# Fitting a nanobody to a DUF190 protein

The nanobody covered a highly charged patch of helices, strands and loops on its target, a DUF190 domain-containing protein from Actinomycetes.

Target sequence: MTPRALVPACRLTVTVLNRSRWKHTPLYVEILTRAKRYGLRNATVLRAVEGFGADGVVGTARVLGLGDRAPLMLVMTDEEPRISGFLDELDPLMEIESMVVERVHQVVVSVPGAGQQMQERA

Starting binder: QVQLQESGGGLVQPGGSLRLSCAASGDISNISNMGWYRQSPGKQRELVATITNRGKASHVYSVKGRFTISRENAKNAWYLQMNSLKPEDTGVYYCHARTYDGPDSWGQGTQVTVSS

This is the structural model for those sequences.
């Protein structure tokens, strides 16, 4: 039996500007901290080279003084109830450019003979 | 290292109620959230409810209003109150702990059978 399984999940992508802050903390750091404290399976921060949001102003590290507006993306994947609950943790935050949720499948790979045993090794 | 033990499963008629319990031992302070999963015959294990250390609960739509996850801090115990049970709720229910540092922990499972 192939030990690979496709498990339903949700992927949450949150876009913020590099300059955005929650109180005295960069907003992306605050979101990452909340994701870790909430217990999401993973969270990854990606820096954009360039980008724009709803105001149409392009942020870019290539132009002096425009790097603060360059986007950052936080990508998080977990099962739907955890992603839905985590969205509530983000509701009070301001200056989020966008949030997108996608239904996906996570690939889970186990050692042969570890089918139901995956649940026992967790 | 967290050890989990479920109890409270059994046979019940449609419309009935059961309360599942999960007792945790070991490195309790390392638990970031707890969840209840179920595995119906022939299907993949699915998360039905989760609760954070601060008591914030989330439930899948199919059990919303019928199931309630809760925590009793004094006993290091978590519960799944299951009301208005339906035959499709039949399955093995597993307690699950996700940790801040290290691997997830699972209980051995407890059988819930809803049958007229």
């Amino acid at each position: 039996m192939t030990p690979r399984a496709l498990v339903p999940a949700c992927r949450l992508t949150v876009t913020v500007l590099n300059r955005s802050r929650w109180k005295h903390t960069p907003l992306y750091v605050e979101i990452l901290t909340r994701a870790k404290r909430y217990g999401l399976r993973n969270a990854t921060v990606l820096r954009a080279v360039e980008g724009f949001g709803a105001d149409g102003v392009v942020g870019t590290a290539r132009v002096l003084g425009l790097g603060d507006r360059a986007p950052l993306m936080l990508v998080m994947t977990d099962e739907e109830p955890r992603i839905s609950g985590f969205l509530d943790e983000l509701d009070p935050l301001m200056e989020i450019e966008s949030m997108v949720v996608e239904r996906v499948h996570q690939v889970v790979v186990s050692v042969p003979g570890a089918g139901q045993q995956m649940q026992e090794r967790a | 290292q967290v050890q989990l033990q479920e109890s409270g499963g059994g046979l019940v008629q449609p419309g009935g109620s059961l309360r599942l319990s999960c007792a945790a031992s070991g490195d309790i302070s390392n638990i970031s959230n707890m969840g209840w999963y179920r595995q119906s015959p022939g299907k993949q294990r699915e998360l039905v409810a989760t609760i954070t250390n601060r008591g914030k609960a989330s439930h899948v739509y199919s059990v919303k209003g019928r199931f309630t996850i809760s925590r009793e801090n004094a006993k290091n115990a978590w519960y799944l109150q299951m009301n208005s049970l339906k035959p499709e709720d039949t399955g093995v229910y597993y307690c699950h702990a996700r940790t801040y540092d290290g691997p997830d922990s699972w209980g051995q499972g407890t059988q819930v059978t809803v049958s007229s």

Numbering runs sequentially along each chain, not by an antibody scheme. At the start, the binder's CDR loops and framework met the target around K36 to R41 and D78 to D88. Every structure, and every gain, loss or tie, was computed rather than measured. Each mutant was compared with the template, the best design up to that point.

## 1. S58N and D101Y

Relative to the template, S58N with D101Y made a far poorer predicted binder. Binder S58 had hydrogen-bonded to the backbone of target P81, while binder D101 only grazed target K36. The mutant could not be placed reliably, so its contacts were unknown.

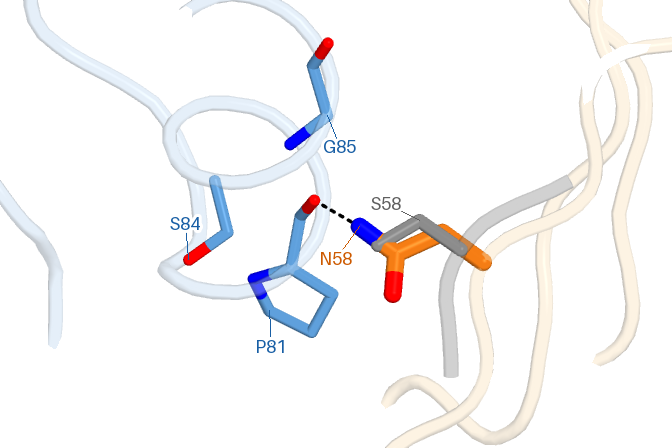
S58N near target P81, S84 and G85, with the old side chain gray, the new one orange and the target's residues blue. In every panel, a dashed line is a polar contact in that particular model; the description keeps to bonds found in a majority of the models.

## 2. S32I and N33L

Our model suggested that S32I with N33L severely hindered recognition of the target. No dependable pose emerged. Binder S32 had made little contact, but N33 had hydrogen-bonded to target R82 and the backbone of target Y38 and G39, which a leucine side chain cannot do.

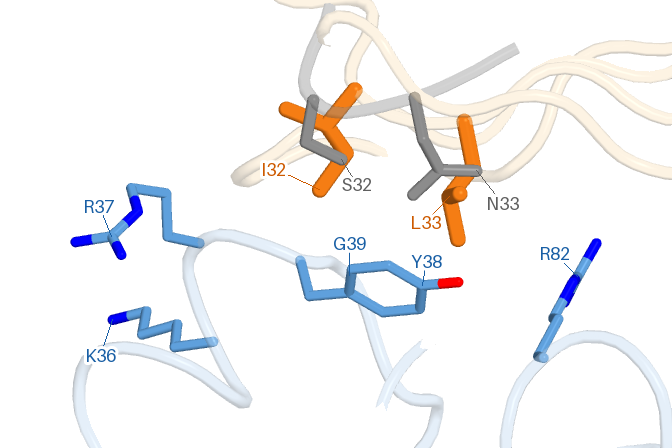
S32I and N33L beside target Y38, G39 and R82.

## 3. R98Y and D104F

With R98Y and D104F, interaction with the target was predicted to be strongly disfavoured. Binder R98 had formed a salt bridge with target D78, and binder D104 with target R41. Neutral rings cannot pair charges, which may explain why no clear binding mode remained.

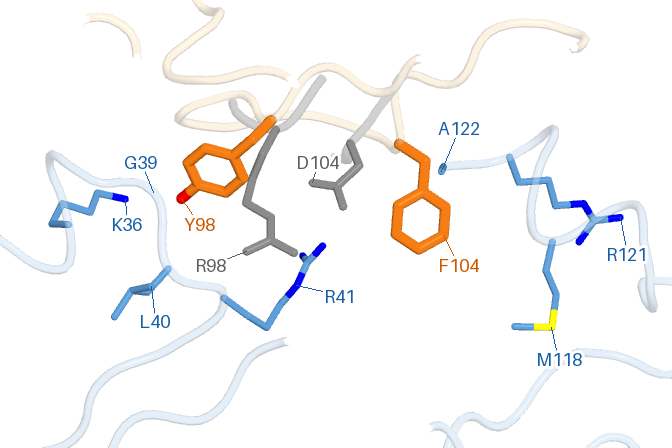
R98Y and D104F laid onto the template's pose, near target G39 and R41.

## 4. D101W and D104M

Under D101W and D104M, predicted affinity fell sharply. The pose became uncertain. Both edits removed acids from a loop facing target K36 and R41, so lost charge pairing, especially with R41, was a plausible cause.

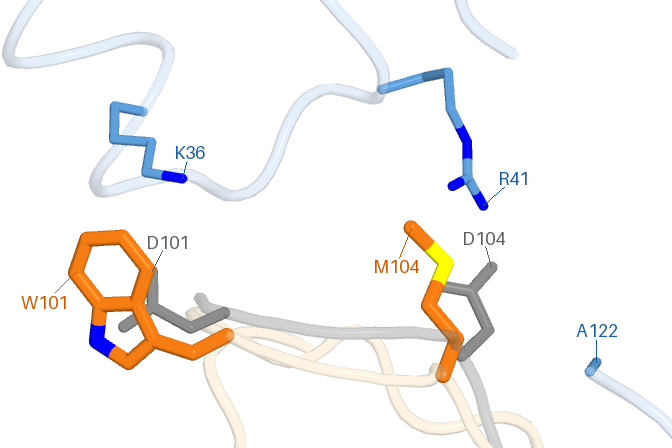
D101W and D104M laid onto the template's pose, near target K36 and R41.

## 5. S32Q and S58Y

Compared with the template, S32Q with S58Y gave a much poorer modelled binder. Tyrosine may have been too bulky where binder S58 had met the backbone of target P81, but no trustworthy pose confirmed this, and S32Q could have contributed.

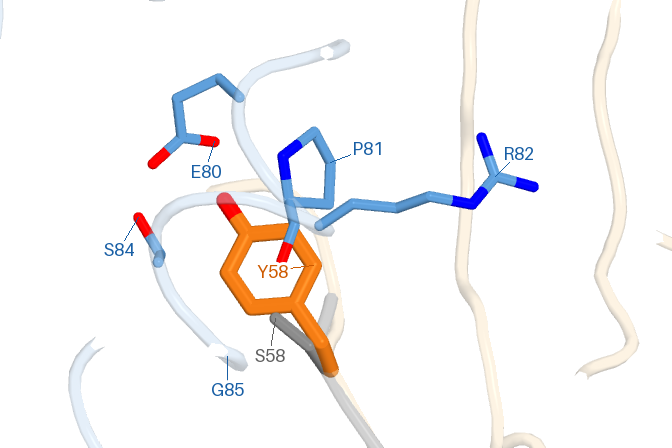
S58Y overlaid on the template's pose, near target P81 and G85.

## 6. T52I and R98Y

The model suggested that T52I with R98Y greatly hindered recognition. Binder T52 had rested against target Y38, while binder R98 had both paired with target D78 and hydrogen-bonded to the backbone of target G39. Disturbing either site could have left the mutant without a credible pose.

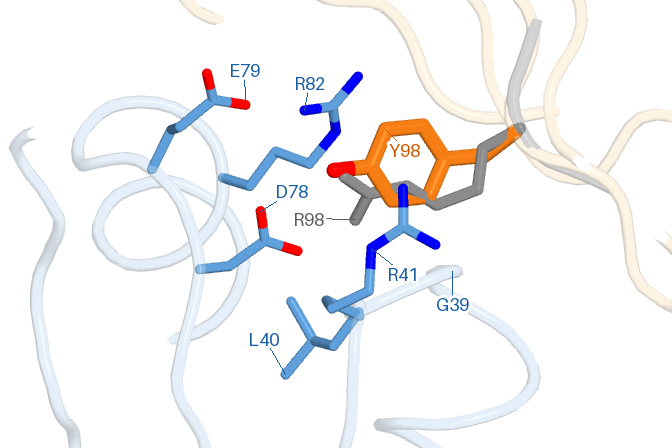
R98Y overlaid on the template's pose, near target G39, R41 and D78.

## 7. S32F and R98P

In the S32F and R98P mutant, the computed interaction was heavily disfavoured. Its placement was unresolved. Proline restricts the backbone and lacks arginine's reach toward target D78, while phenylalanine added bulk where binder S32 had only brushed the target.

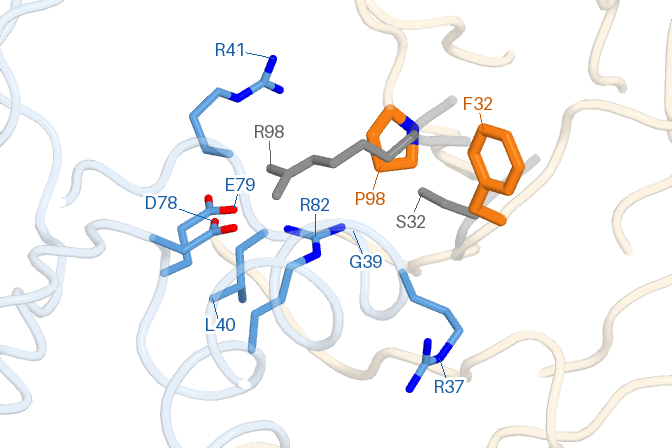
S32F and R98P laid onto the template's pose, near target R37, G39 and D78.

## 8. R98F and S105T

Under R98F and S105T, expected affinity dropped steeply. No reliable complex emerged. Binder S105 had no lasting target contact, so suspicion fell on the loss of R98, which had lain against target R41 and R82 despite sharing their charge.

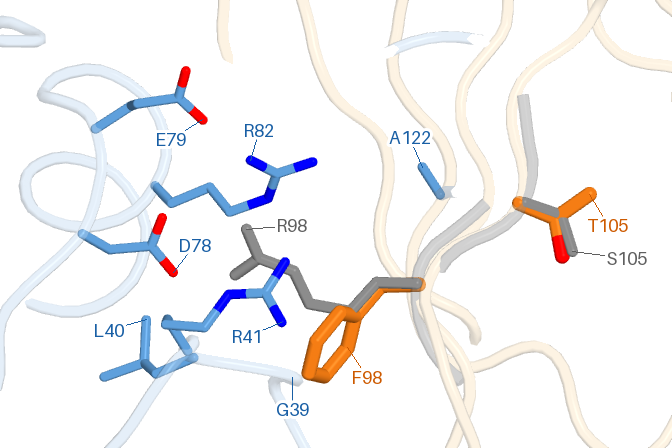
R98F and S105T laid onto the template's pose, near target R41, D78 and R82.

## 9. A57T and Y100W

Relative to the template, A57T with Y100W made a better predicted binder. Binder position 57 made no steady contact before or after. Binder W100 lay against target R37, as tyrosine had, but lacked the backbone hydrogen bond to target K36.

The pose shifted: binder R54 settled against target R37, binder T50 and V60 left target P81, and binder N33 lost its bond to target Y38. The broader ring may have covered target R37 better, though neither edit was tested alone. This mutant became the template.

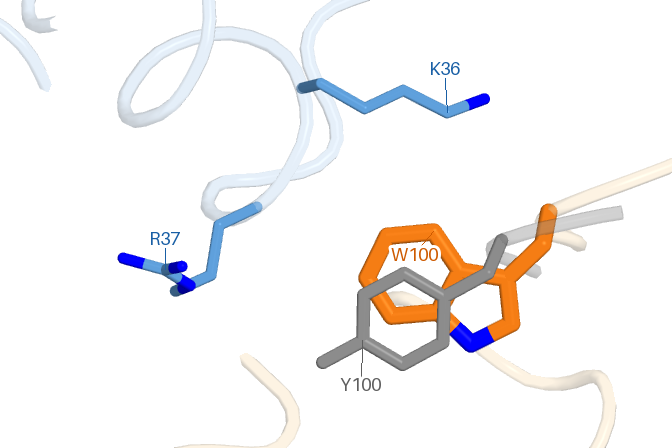
Y100W beside target K36 and R37.

## 10. R98F and W100T

Our model suggested that R98F with W100T badly hindered recognition. The edits removed both the charge that paired with target D78 and the ring that covered target R37. Either loss might explain the absence of a convincing pose.

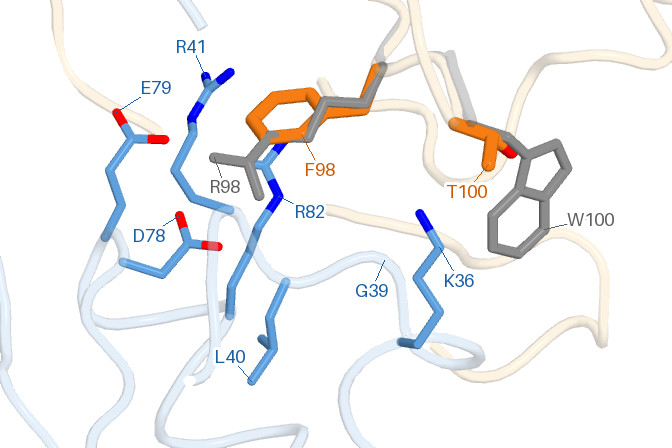
R98F and W100T overlaid on the template's pose, near target K36, R41 and D78.

## 11. N33E and H96E

With N33E and H96E, interaction was predicted to be strongly disfavoured. Binder N33 and H96 had both hydrogen-bonded to target R82. Acids might seem natural partners for arginine, yet the mutant found no secure pose. Perhaps the glutamates repelled each other or were too costly to strip of water.

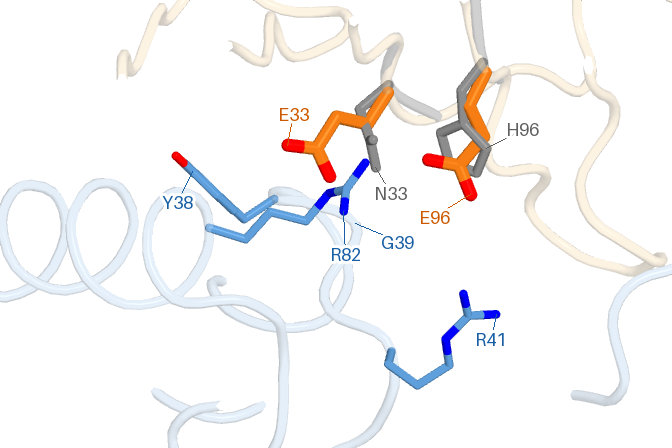
N33E and H96E overlaid on the template's pose, near target G39 and R82.

## 12. R54F and G102Q

Under R54F and G102Q, predicted affinity held about steady. Binder F54 removed a like charge beside target R37 and leaned on target R37 and Y38, while binder Q102, like the glycine, found no steady partner. Binder N33 switched its bond from target G39 to Y38 and packing on target R82 grew, but binder D104 lost its salt bridge with target R41. Gains and losses may have cancelled, and the template stayed.

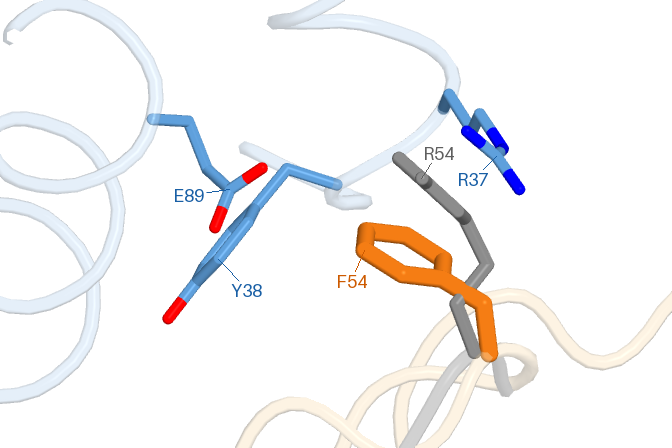
R54F beside target R37 and Y38.

## 13. N53S and R54E

Against the template, N53S with R54E made a better modelled binder. Binder E54 still lay along target R37, but a salt bridge replaced the meeting of like charges. Binder position 53 gave up a faint contact with that arginine, and binder T50 gained a hydrogen bond to target R82. Charge reversal was the likeliest cause, although it was not isolated. Both edits were carried forward.

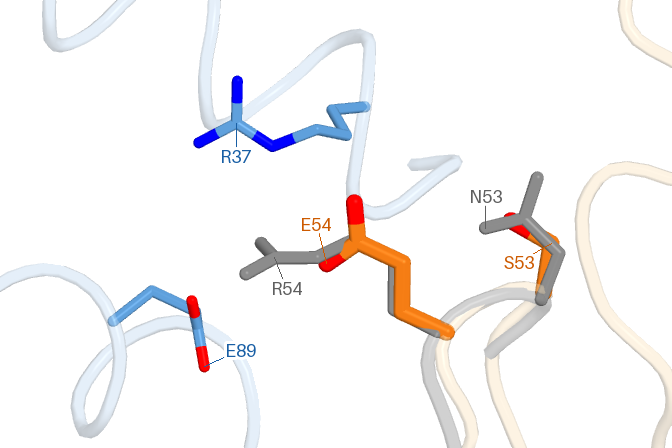
N53S and R54E near target R37 and E89.

## 14. S32G and S58N

The model suggested that S32G with S58N greatly hindered recognition. Binder N58 kept the bond to the backbone of target P81, and binder position 32 lost only a glancing contact with target G39. As the pose shifted, binder T50 lost its bond to target R82, while binder N33 and V60 regained target Y38 and P81, respectively. These modest changes did not explain so large a fall.

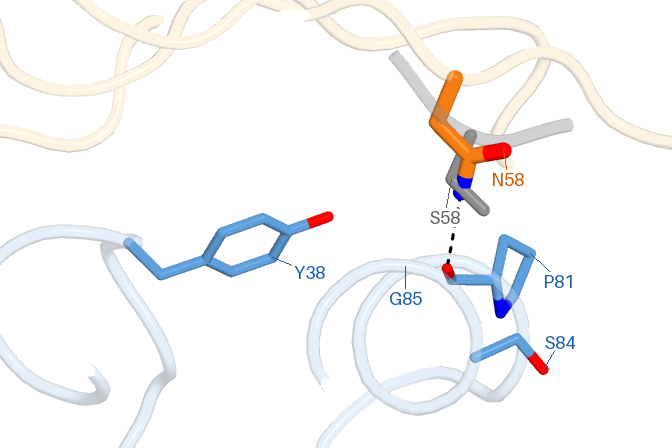
S58N near target Y38, P81 and G85.

## 15. N33Y and S53A

In the N33Y and S53A mutant, the computed interaction was heavily disfavoured. No well-defined pose remained. Binder S53 had no steady partner, but N33 had bonded to target G39 and R82, in a space perhaps too tight for tyrosine.

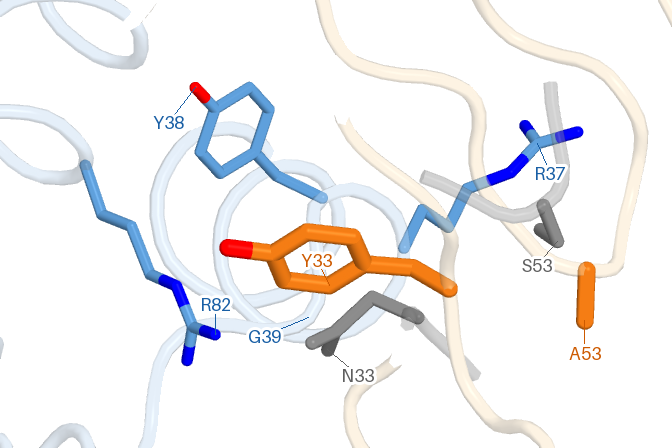
N33Y and S53A near target R37, G39 and R82.

## 16. G102N and P103Q

Under G102N and P103Q, predicted affinity went up. Where glycine had made no lasting contact, binder N102 hydrogen-bonded to target R41, involving the backbone and side chain of each. Binder position 103 still had no steady partner, though removing proline may have let the loop adjust. Binder W100 gained a backbone bond to target K36, while binder T50 lost its bond to target R82 and binder R98 a salt bridge with target E79. Both edits entered the template.

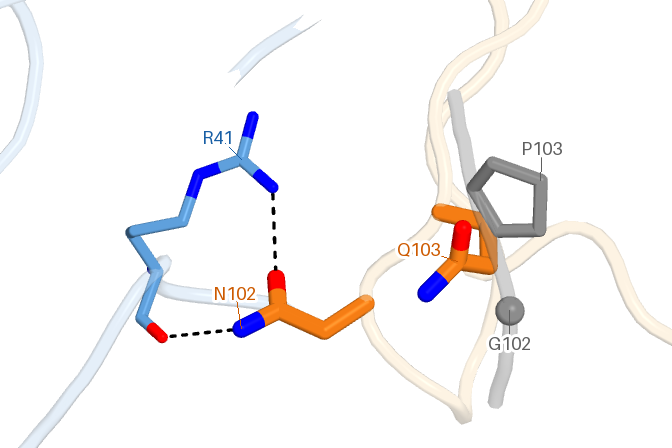
G102N and P103Q beside target R41, with the old binder laid onto the new pose.

## 17. T52Y and N102D

Relative to the template, T52Y with N102D made a far poorer predicted binder. Its position on the target was uncertain. Tyrosine may have crowded target Y38, where threonine had fitted. Aspartate could attract target R41, but its side chain cannot donate a hydrogen bond to that residue's backbone as asparagine can.

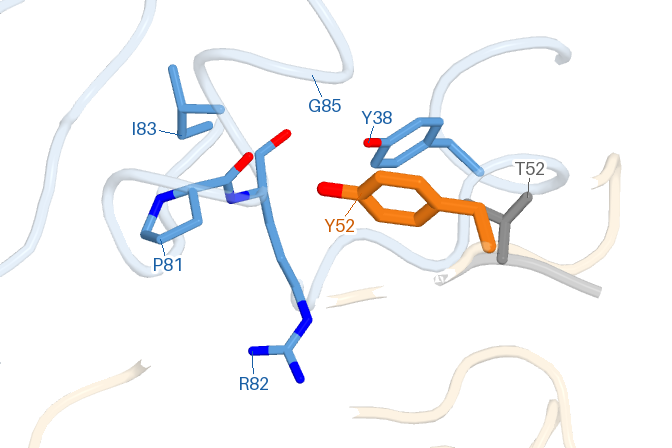
T52Y laid onto the template's pose, near target Y38, P81 and R82.

## The final design and what the target wants

Mutant 16 was the best design, predicted to bind far better than the start. It carried N53S, R54E, A57T, Y100W, G102N and P103Q.

Final binder: QVQLQESGGGLVQPGGSLRLSCAASGDISNISNMGWYRQSPGKQRELVATITSEGKTSHVYSVKGRFTISRENAKNAWYLQMNSLKPEDTGVYYCHARTWDNQDSWGQGTQVTVSS

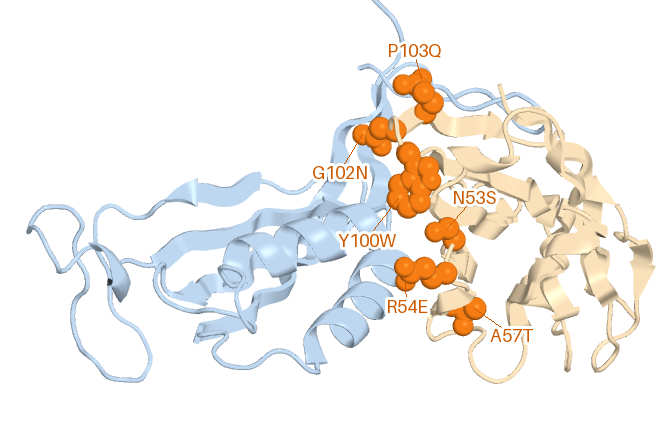
The final complex, with the target pale blue, the binder pale orange and side chains that differ from the start as orange spheres.

The predictions favoured a binder that gave the target's arginines suitable partners. Target R37 was best served by an acid at binder 54 and a large ring at 100. Target R41 took a neutral amide at binder 102 and an acid at 104. Target R82 hydrogen-bonded with binder N33, Y37 and H96.

They also favoured keeping binder R98 for target D78 and G39, binder K56 for target E89, binder L47 against target E79, P81 and R82, and small hydroxyl-bearing residues at binder 50, 52 and 58, beside target P81 and Y38.

The predictions argued against replacing binder N33, S58 or R98, making 104 hydrophobic, enlarging 52, or crowding acids around target R82. Because every edit came paired with another, these preferences remained inferences about the individual positions.